# An antibody Fv against primosomal replication protein N

The binder covered a patch of primosomal replication protein N from Chitinibacteraceae, built from two strands and the proline-containing turn between them. The patch mixed small nonpolar side chains with charged ones and was bordered by a helix and a separate loop. The structures and outcomes described here all came from a model's predictions, and none was measured at the bench.

Target sequence: MTKSNRVLLYGTLIEKQTLRVTPAGIPVLELVVLHESEQLENDTPRRVTLEAPARASGPVAEALSKLQIGQELKVAGFLVSMGQKFRRRLVLHIEQYELLN

Starting Fv: VH: QVQLVQSGGGVVQPRRSLRLSCAASGFTISDSVIHWVRQAPGKGLEWVAVIYANGNKKYYADSVKGRFTVSRDNSKNTLYLQMNSLRAEDTSVYYCAREEVTEDDDYYYATGLGTWGQGTLVTVSS VL: QPVLTQPPSASGSPGQRVTISCSGSSSNIGKYGVNWYQQLPGTAPKLLIYSDNKRSSGVPDRFSGSKSGTSASLAISGLQSEDEAVYYCAAYDFSGGPRLVFGGGTKLTVL

Predicted starting complex, target first:
């Protein structure tokens, strides 16, 4: 049985770093996705704004690195911590994305 | 002291084979990213091959793919470059080089070739 | 042929500043960090600069690196006679897997 950890987020690419390479030869991209929406909370509209730190690896990282700042996209993945020292600092690990023109 | 000591070069006829050795001291070869880079006489550096840490992923330049093979022997802490079907254009000084690894928030990244062997001349001549 | 383009030579007088350019593409310098290597005559190359502008351990601060788009530059200020060497730029390029690509090298002469 697999414990679920899935996030789907619509947003805009507002930051990306230069690709880096792990000792296993895997490219990694660090980026930020801006999300803005209205959500219903107890049947009342609530404005939601967040800037999600995100990370991608492998072919997805290469592909995302080509995108221009300002690109609208849908990202899917799972939450991880920034690292063992910073377990409360969350990062969205992107597995898949879809461009929204 | 971190070192790479190379051996195995020499003069060899075309279409023959040669194996180069690259022995590591001061670090563990199996945990390291090691590249082979060659330099023809009077010419620039040319990337040849890499073996990555974990899982032994290997990649080769198009000019050597199918003819050269990287391997390692963890018990001897030594990397090998097996060169088959040698051609005159393979004549070069061959370097093995370790990529430096830096840590950033518990992630590890390769950042450049910081440790180089002394180089081994391979001459392919009829 | 080298994937990255460098001028074949450069020169300067002691105390002057020289720059060495490196031109690549969106598949290498445009995505990945640039490294610079110094090769003194008869020796193996030495890592000088990594990640565009960071000096390797023991490298004097008169060496500096920069990058804009798909082009990079190595600057050497306060030029000294021991700086006479060949300088190579390099970067990752994942066209066909995780590969390194080098420039053709720039021979620096100190006049």
């Amino acid at each position: 049985m697999t414990k679920s950890n899935r996030v789907l987020l619509y947003g805009t690419l507002i930051e990306k770093q230069t690709l880096r390479v792990t000792p296993a030869g895997i490219p990694v991209l660090e980026l930020v996705v801006l999300h803005e929406s209205e959500q219903l909370e107890n049947d009342t509209p609530r404005r939601v704004t967040l800037e999600a730190p995100a990370r991608a690896s492998g072919p997805v990282a290469e592909a995302l690195s080509k995108l221009q700042i300002g690109q609208e996209l849908k990202v899917a993945g799972f939450l991880v911590s920034m690292g063992q020292k910073f377990r409360r600092r969350l990062v969205l690990h992107i597995e898949q994305y879809e461009l929204l023109n | 002291q971190v070192q790479l000591v190379q051996s195995g070069g020499g003069v060899v006829q075309p279409r023959r084979s040669l194996r180069l050795s690259c022995a590591a001291s001061g670090f563990t070869i199996s945990d390291s990213v090691i590249h082979w880079v060659r330099q023809a006489p009077g010419k620039g550096l040319e990337w040849v091959a890499v073996i990555y840490a974990n899982g032994n992923k290997k990649y080769y330049a198009d000019s050597v793919k199918g003819r050269f093979t990287v391997s390692r022997d963890n018990s001897k802490n030594t990397l090998y470059l097996q060169m088959n079907s040698l051609r005159a254009e393979d004549t070069s000084v061959y370097y093995c080089a370790r990529e430096e690894v830096t840590e950033d928030d518990d992630y590890y990244y390769a950042t450049g070739l910081g440790t180089w062997g002394q180089g081994t001349l391979v001459t392919v001549s009829s | 042929q080298p994937v990255l383009t460098q001028p074949p030579s450069a020169s300067g007088s002691p105390g002057q500043r020289v720059t060495i350019s490196c031109s690549g593409s969106s598949s290498n310098i445009g995505k990945y960090g640039v490294n610079w290597y110094q090769q003194l005559p008869g020796t193996a190359p030495k890592l000088l600069i990594y990640s565009d502008n960071k000096r390797s351990s023991g490298v004097p601060d008169r060496f500096s690196g920069s990058k804009s788009g798909t082009s990079a530059s190595l600057a050497i200020s306060g030029l000294q006679s021991e700086d006479e060497a060949v300088y190579y730029c390099a970067a990752y390029d994942f066209s066909g897997g995780p590969r390194l690509v080098f420039g053709g090298g720039t021979k620096l002469t100190v006049l």

Numbering is sequential along each chain. The template is the best design at the time, against which each variant was compared.

## 1. Heavy-chain Y52D

Against the template, here the starting Fv, heavy-chain Y52D was predicted to be a far weaker binder. The CDR-H2 tyrosine had rested against target P23, A24 and G25 in the turn. The variant could not be placed reliably, so its contacts were unknown. A short, charged side chain was presumably a poor match for this nonpolar surface, and the substitution was dropped.

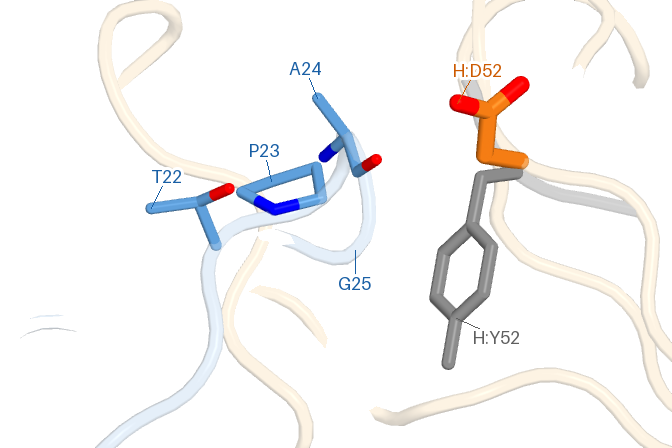
Heavy-chain Y52D laid onto the template's pose near target P23, A24 and G25, with the old side chain gray, the new one orange and target residues blue. In every panel, a dashed line is a polar contact in that particular model; only those that persist from model to model count as bonds in the text.

## 2. Heavy-chain Y109F

With heavy-chain Y109F, predicted engagement with the target was preserved. This CDR-H3 tyrosine lay against target R20 and V28 and hydrogen-bonded to E30. Phenylalanine kept the packing but had no hydroxyl for the bond, which suggested that the bond contributed little. The template did not change.

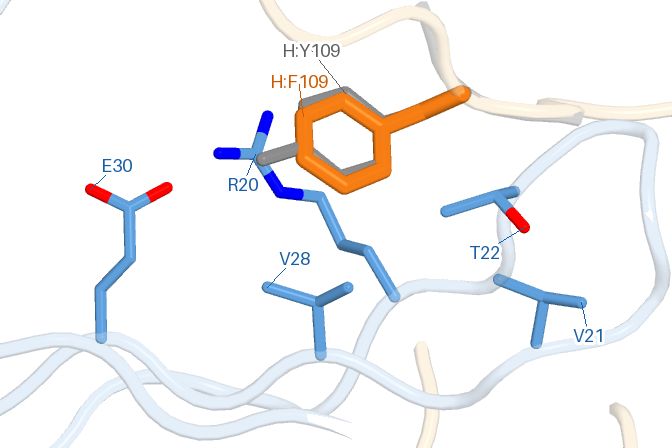
Heavy-chain Y109F beside target R20, V28 and E30.

## 3. Heavy-chain A110L

Heavy-chain A110L gave better predicted binding. The CDR-H3 alanine had offered only a main-chain hydrogen bond to the backbone of target V21. Leucine retained it and added packing against V21, T22 and P23, while light-chain Y32 picked up target P27. The larger side chain probably covered nonpolar surface that a methyl group could not reach. This variant became the template.

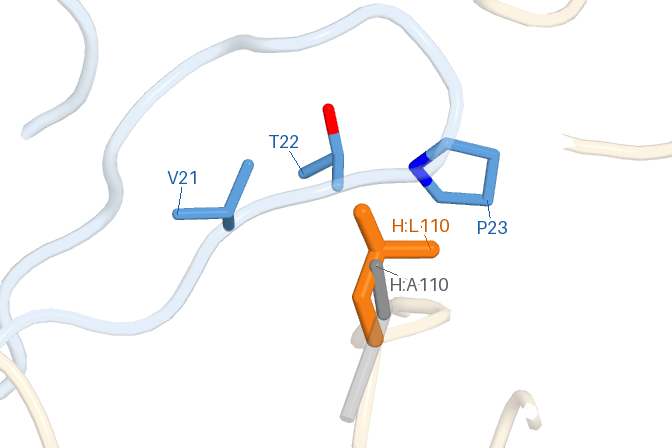
Heavy-chain A110L with target V21, T22 and P23.

## 4. Heavy-chain A53L and Y107E

The model indicated that heavy-chain A53L and Y107E together strengthened the interface. In CDR-H2, L53 kept alanine's backbone hydrogen bond and packing with target P23. In CDR-H3, Y107 had leaned on target V28 and R55, whereas E107 only grazed R55. Heavy-chain Y109 also gained contact with target T22 and lost its bond to E30.

Leucine may have covered the proline better, or glutamate may have suited the nearby arginine, but the contacts gave no clear explanation and neither substitution was tried alone. Both were carried forward.

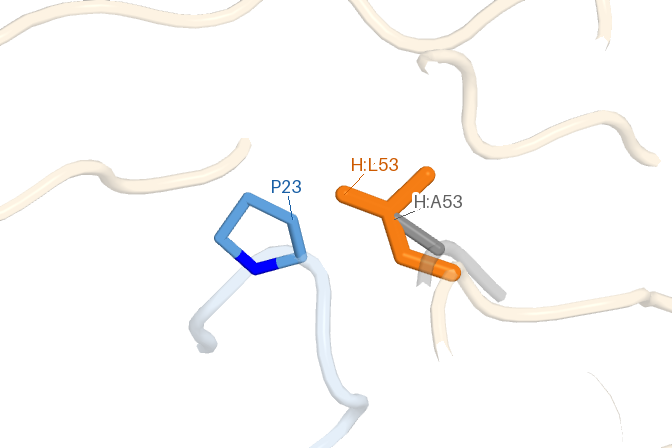
Heavy-chain A53L next to target P23.

## 5. Heavy-chain D104E and Y109Q

When heavy-chain D104E and Y109Q went in, predicted affinity fell. In CDR-H3, D104 had formed a salt bridge with target R20 while sitting near the like-charged E30, but the longer E104 made no lasting contact. Q109 still met R20 but gave up T22 and V28.

Heavy-chain E107 gained salt bridges to target R20 and R55, and heavy-chain D105 reached target F86, evidently without making up the difference. Either substitution could have been responsible, and neither was kept.

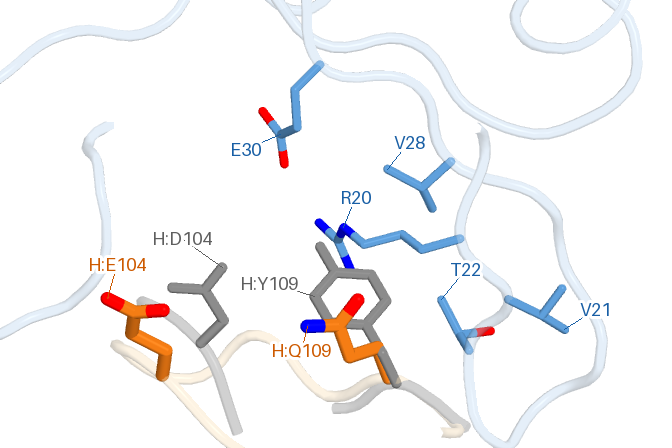
Heavy-chain D104E and Y109Q around target R20, T22, V28 and E30.

## 6. Heavy-chain Y109W

Heavy-chain Y109W was predicted to bind about as well as the template. Tryptophan covered target R20, T22 and V28 just as tyrosine had, and heavy-chain D104 was no longer close to target E30. The site appeared to have room for a larger ring without rewarding it, so tyrosine stayed.

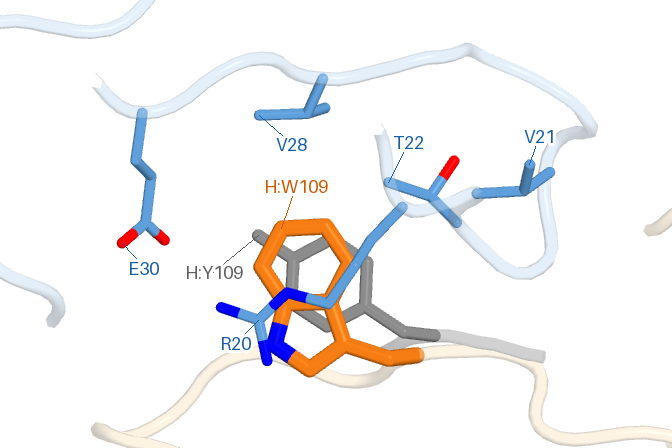
Heavy-chain Y109W against target R20, T22 and V28.

## 7. Heavy-chain Y109W and light-chain G96K

Combining heavy-chain Y109W with light-chain G96K was expected to preserve engagement. W109 again lay on target R20, T22 and V28. Light-chain position 96, in CDR-L3, had no persistent target contact as either glycine or lysine, so the new charge found no partner there.

Heavy-chain E107 gained a salt bridge to target R55, and heavy-chain D106 a hydrogen bond to the backbone of target K85. These brought no evident benefit, and the template was retained.

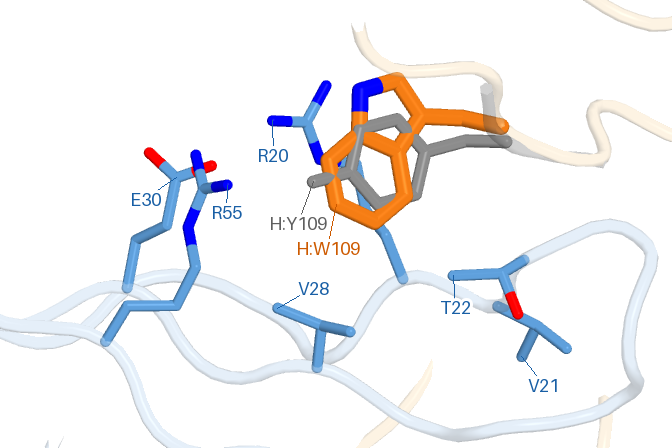
Heavy-chain Y109W near target R20, T22, V28 and R55.

## 8. Heavy-chain Y109F

On the updated template, heavy-chain Y109F again gave comparable predicted binding. Both rings packed against target R20, T22 and V28. Tyrosine had already lost its hydrogen bond to target E30 in this background, so removing the hydroxyl had little apparent cost. The substitution was not adopted.

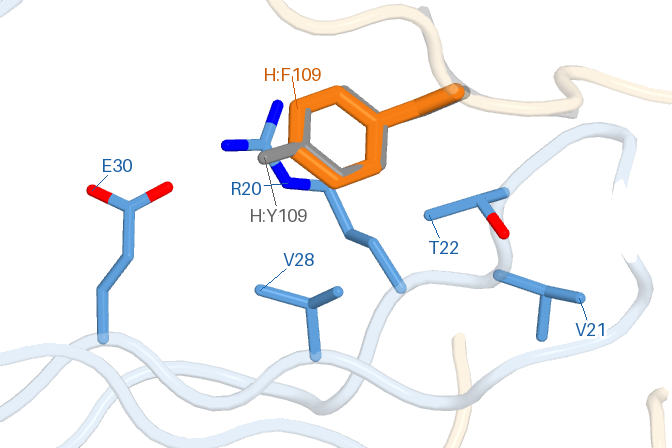
Heavy-chain Y109F with target R20, T22, V28 and E30.

## 9. Heavy-chain Y108R

In the model, heavy-chain Y108R left the interface intact. Arginine took over this CDR-H3 tyrosine's contact with target P23, plausibly through the hydrocarbon part of its side chain. Heavy-chain D105 came near the like-charged target E30 with no visible penalty. An aromatic ring seemed unnecessary at 108, but the template stayed the same.

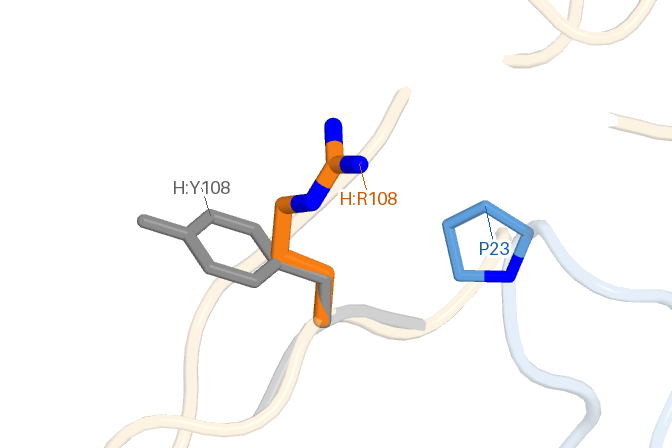
Heavy-chain Y108R beside target P23.

## 10. Light-chain Y32W

Putting in light-chain Y32W lowered predicted affinity. The CDR-L1 tyrosine had nestled against target L19, V21 and P27 and hydrogen-bonded to E62 on the helix. Tryptophan kept that packing and added R20, but lost the bond.

Its neighbours changed too: light-chain K31 lost both its salt bridge to target E62 and its proximity to K66, and light-chain F94 came off target G25. The bulkier ring may have disturbed the seating of the light-chain loops. It was discarded.

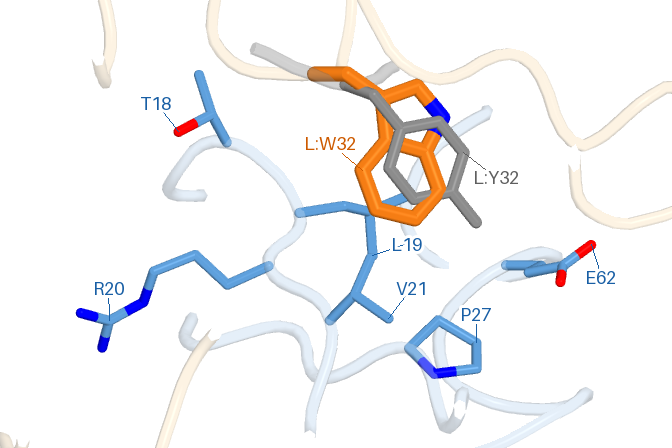
Light-chain Y32W among target L19, R20, V21, P27 and E62.

## 11. Light-chain K31A

Relative to the template, light-chain K31A was predicted to be the stronger binder. The CDR-L1 lysine had packed against target L19 and formed a salt bridge with E62, but it also sat close to the positive K66. Alanine shed all of these and kept only the main-chain hydrogen bond to L19.

Repulsion from K66, along with the cost of ordering a flexible side chain, may have outweighed the salt bridge. K31A joined the template.

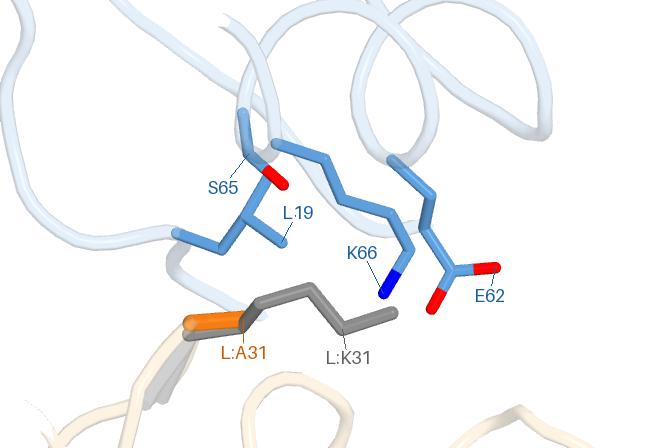
Light-chain K31A near target L19, E62 and K66.

## 12. Heavy-chain Y109G and light-chain Y92F

With heavy-chain Y109G and light-chain Y92F, modelled engagement was impaired. Glycine gave up the ring's packing on target R20, T22 and V28 and merely brushed R20 and V21. In CDR-L3, F92 met target V21 as tyrosine had.

Heavy-chain D104 lost its salt bridge to target R20, although heavy-chain Y108 gained contacts with target R20 and T22. Removing the ring and loosening CDR-H3 looked the likelier cause, but the pairing left that unproven. Both substitutions were dropped.

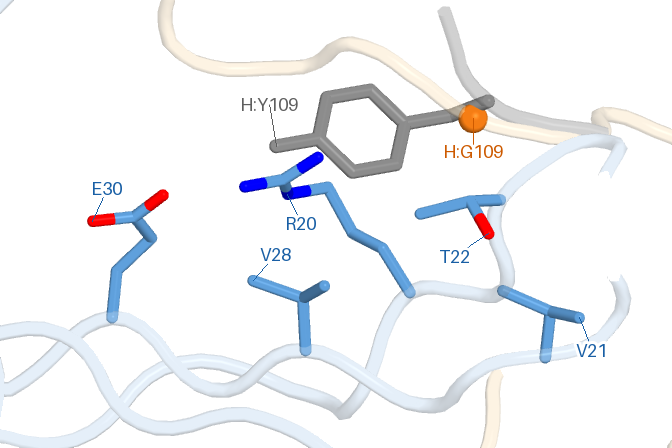
Heavy-chain Y109G opposite target R20, V21, T22 and V28.

## 13. Heavy-chain D106G and Y108P

Heavy-chain D106G plus Y108P gave predicted binding comparable to the template's. In CDR-H3, D106 had touched target G83 and hydrogen-bonded to the backbone of Q84, and glycine let go of both. P108 maintained the contact with target P23.

The grip on the loop around G83 therefore looked dispensable, unless proline had compensated for its loss. The pair was not carried forward.

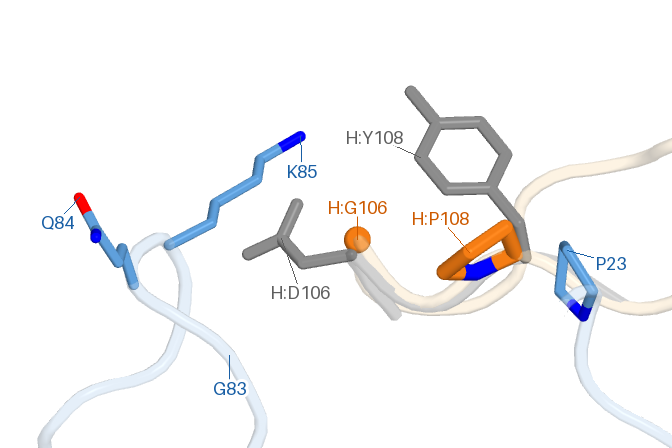
Heavy-chain D106G and Y108P with target P23, G83 and Q84.

## 14. Heavy-chain Y109W

With light-chain A31 now in place, the model found that heavy-chain Y109W left the interface about as strong as before. Tryptophan reached target V21 and R55 as well as R20, T22 and V28. Heavy-chain E107 gained a salt bridge to target R55, while heavy-chain D106 slipped off target G83. The wider footprint brought no clear advantage, so Y109 remained.

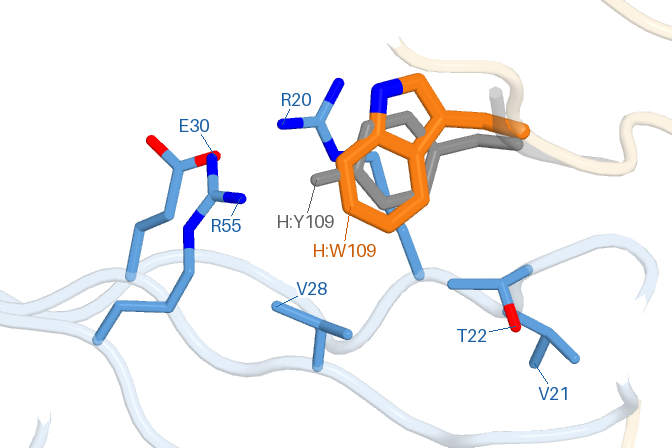
Heavy-chain Y109W with target R20, V21, T22, V28 and R55.

## 15. Light-chain Y32F

When light-chain Y32F was introduced, predicted affinity held. Phenylalanine kept the packing on target L19, V21 and P27 without the hydrogen bond to E62. Since this bond could apparently be spared, tryptophan's earlier setback more likely reflected its size or shape, although the templates differed at light-chain 31. Tyrosine was kept.

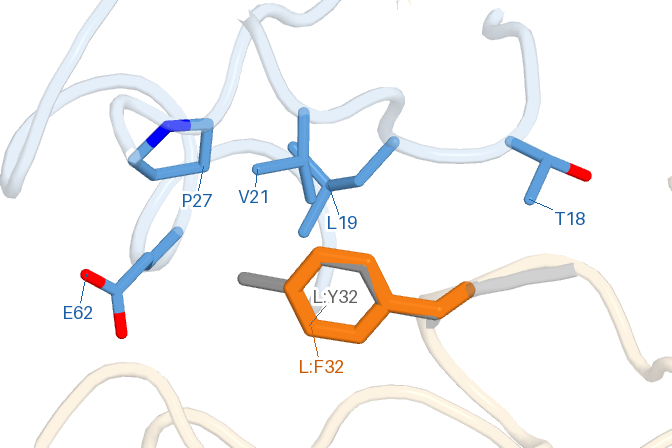
Light-chain Y32F beside target L19, V21, P27 and E62.

## 16. Heavy-chain Y52M

Heavy-chain Y52M was predicted to be about as good a binder as the template. Methionine stayed against target A24 and G25 but lost tyrosine's contact with P23. Taken with the aspartate result, this suggested that the position needed a sizeable, largely nonpolar side chain, with or without a ring. The template was unchanged.

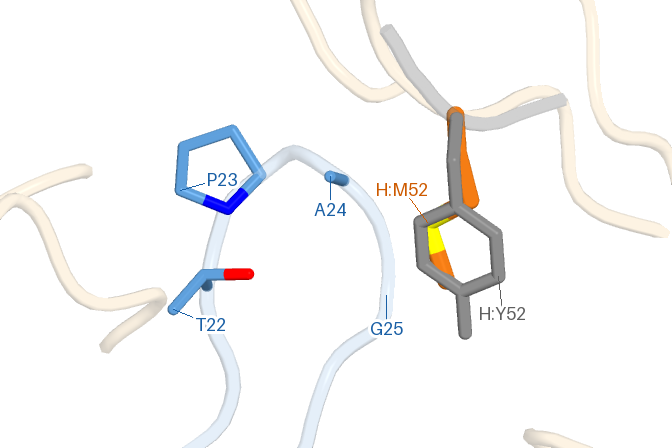
Heavy-chain Y52M at target P23, A24 and G25.

## 17. Light-chain G33N

With light-chain G33N, engagement was predicted to be maintained. This CDR-L1 glycine only skimmed target T18 and L19, and asparagine added an equally faint touch on R20. The amide seemed to fit without finding a hydrogen-bonding partner on the target, and it was not adopted.

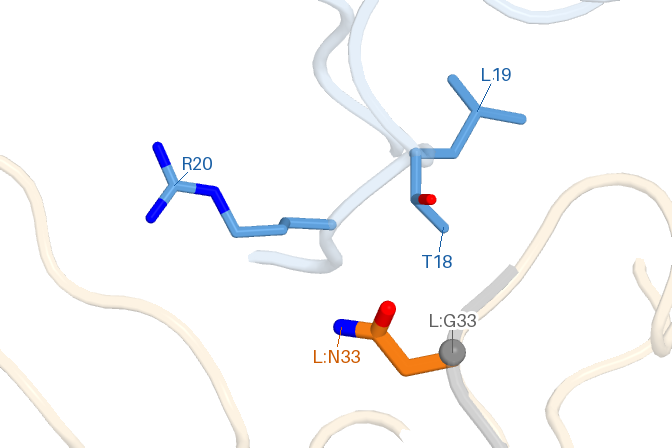
Light-chain G33N near target T18, L19 and R20.

## 18. Heavy-chain Y52F and Y109W

Heavy-chain Y52F together with Y109W gave much the same predicted binding. Like methionine, F52 covered target A24 and G25 but not P23, and W109 kept R20, T22 and V28. Heavy-chain E107 gained a salt bridge to target R55, while heavy-chain D106 lost target G83 and Q84. Both positions appeared to tolerate a change of ring, and the template stood.

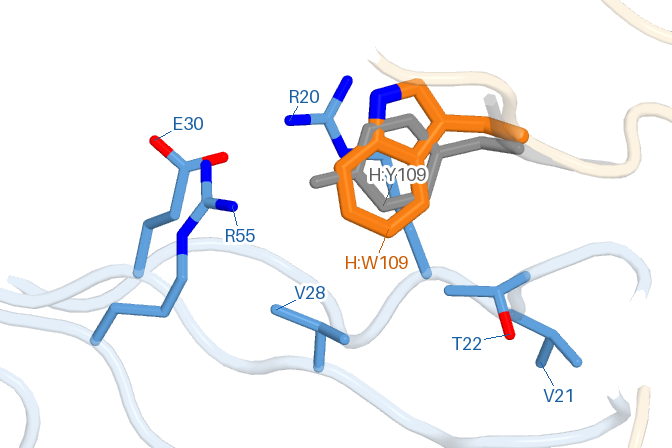
Heavy-chain Y109W near target R20, T22, V28 and R55.

## The resulting design

The best design overall was variant 11, carrying heavy-chain A53L, Y107E and A110L and light-chain K31A. It was predicted to bind far better than the starting Fv, and its interface was modelled with confidence.

Final Fv: VH: QVQLVQSGGGVVQPRRSLRLSCAASGFTISDSVIHWVRQAPGKGLEWVAVIYLNGNKKYYADSVKGRFTVSRDNSKNTLYLQMNSLRAEDTSVYYCAREEVTEDDDEYYLTGLGTWGQGTLVTVSS VL: QPVLTQPPSASGSPGQRVTISCSGSSSNIGAYGVNWYQQLPGTAPKLLIYSDNKRSSGVPDRFSGSKSGTSASLAISGLQSEDEAVYYCAAYDFSGGPRLVFGGGTKLTVL

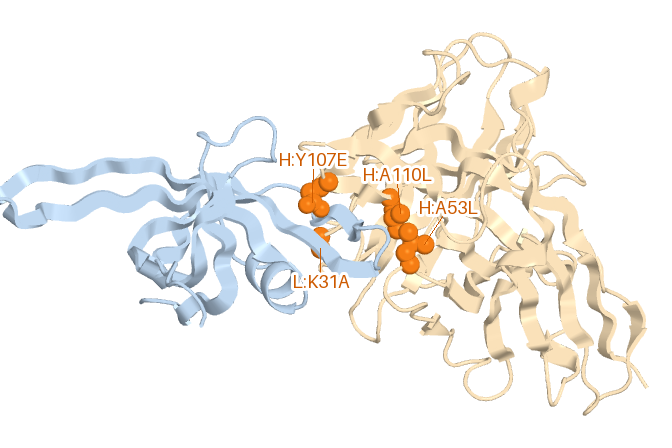
The whole final complex, with the target pale blue, the binder pale orange and side chains that differ from the start as orange spheres.

## What the predictions favored

The modelled interface centred on target L19 through V28. Backbone hydrogen bonds joined light-chain 31 to L19, heavy-chain 110 to V21 and heavy-chain 53 to P23, and they persisted when those side chains were swapped.

Around these bonds, the predictions favored nonpolar cover. That meant leucine over alanine at heavy-chain 110, tyrosine, phenylalanine or methionine at heavy-chain 52, and an aromatic ring at heavy-chain 109. Light-chain 32 suited tyrosine or phenylalanine, and light-chain 31, near target K66, did better with alanine than lysine. Heavy-chain L53 and E107 were favored only as a pair, while heavy-chain 106 and 108 looked permissive.

The predictions argued against aspartate at heavy-chain 52 and tryptophan at light-chain 32. They also argued against glutamine or glycine at heavy-chain 109, though each came with another substitution and with loss of the salt bridge from heavy-chain 104 to target R20. On this target, snug nonpolar packing was generally a better guide to predicted binding than extra salt bridges or hydroxyl hydrogen bonds.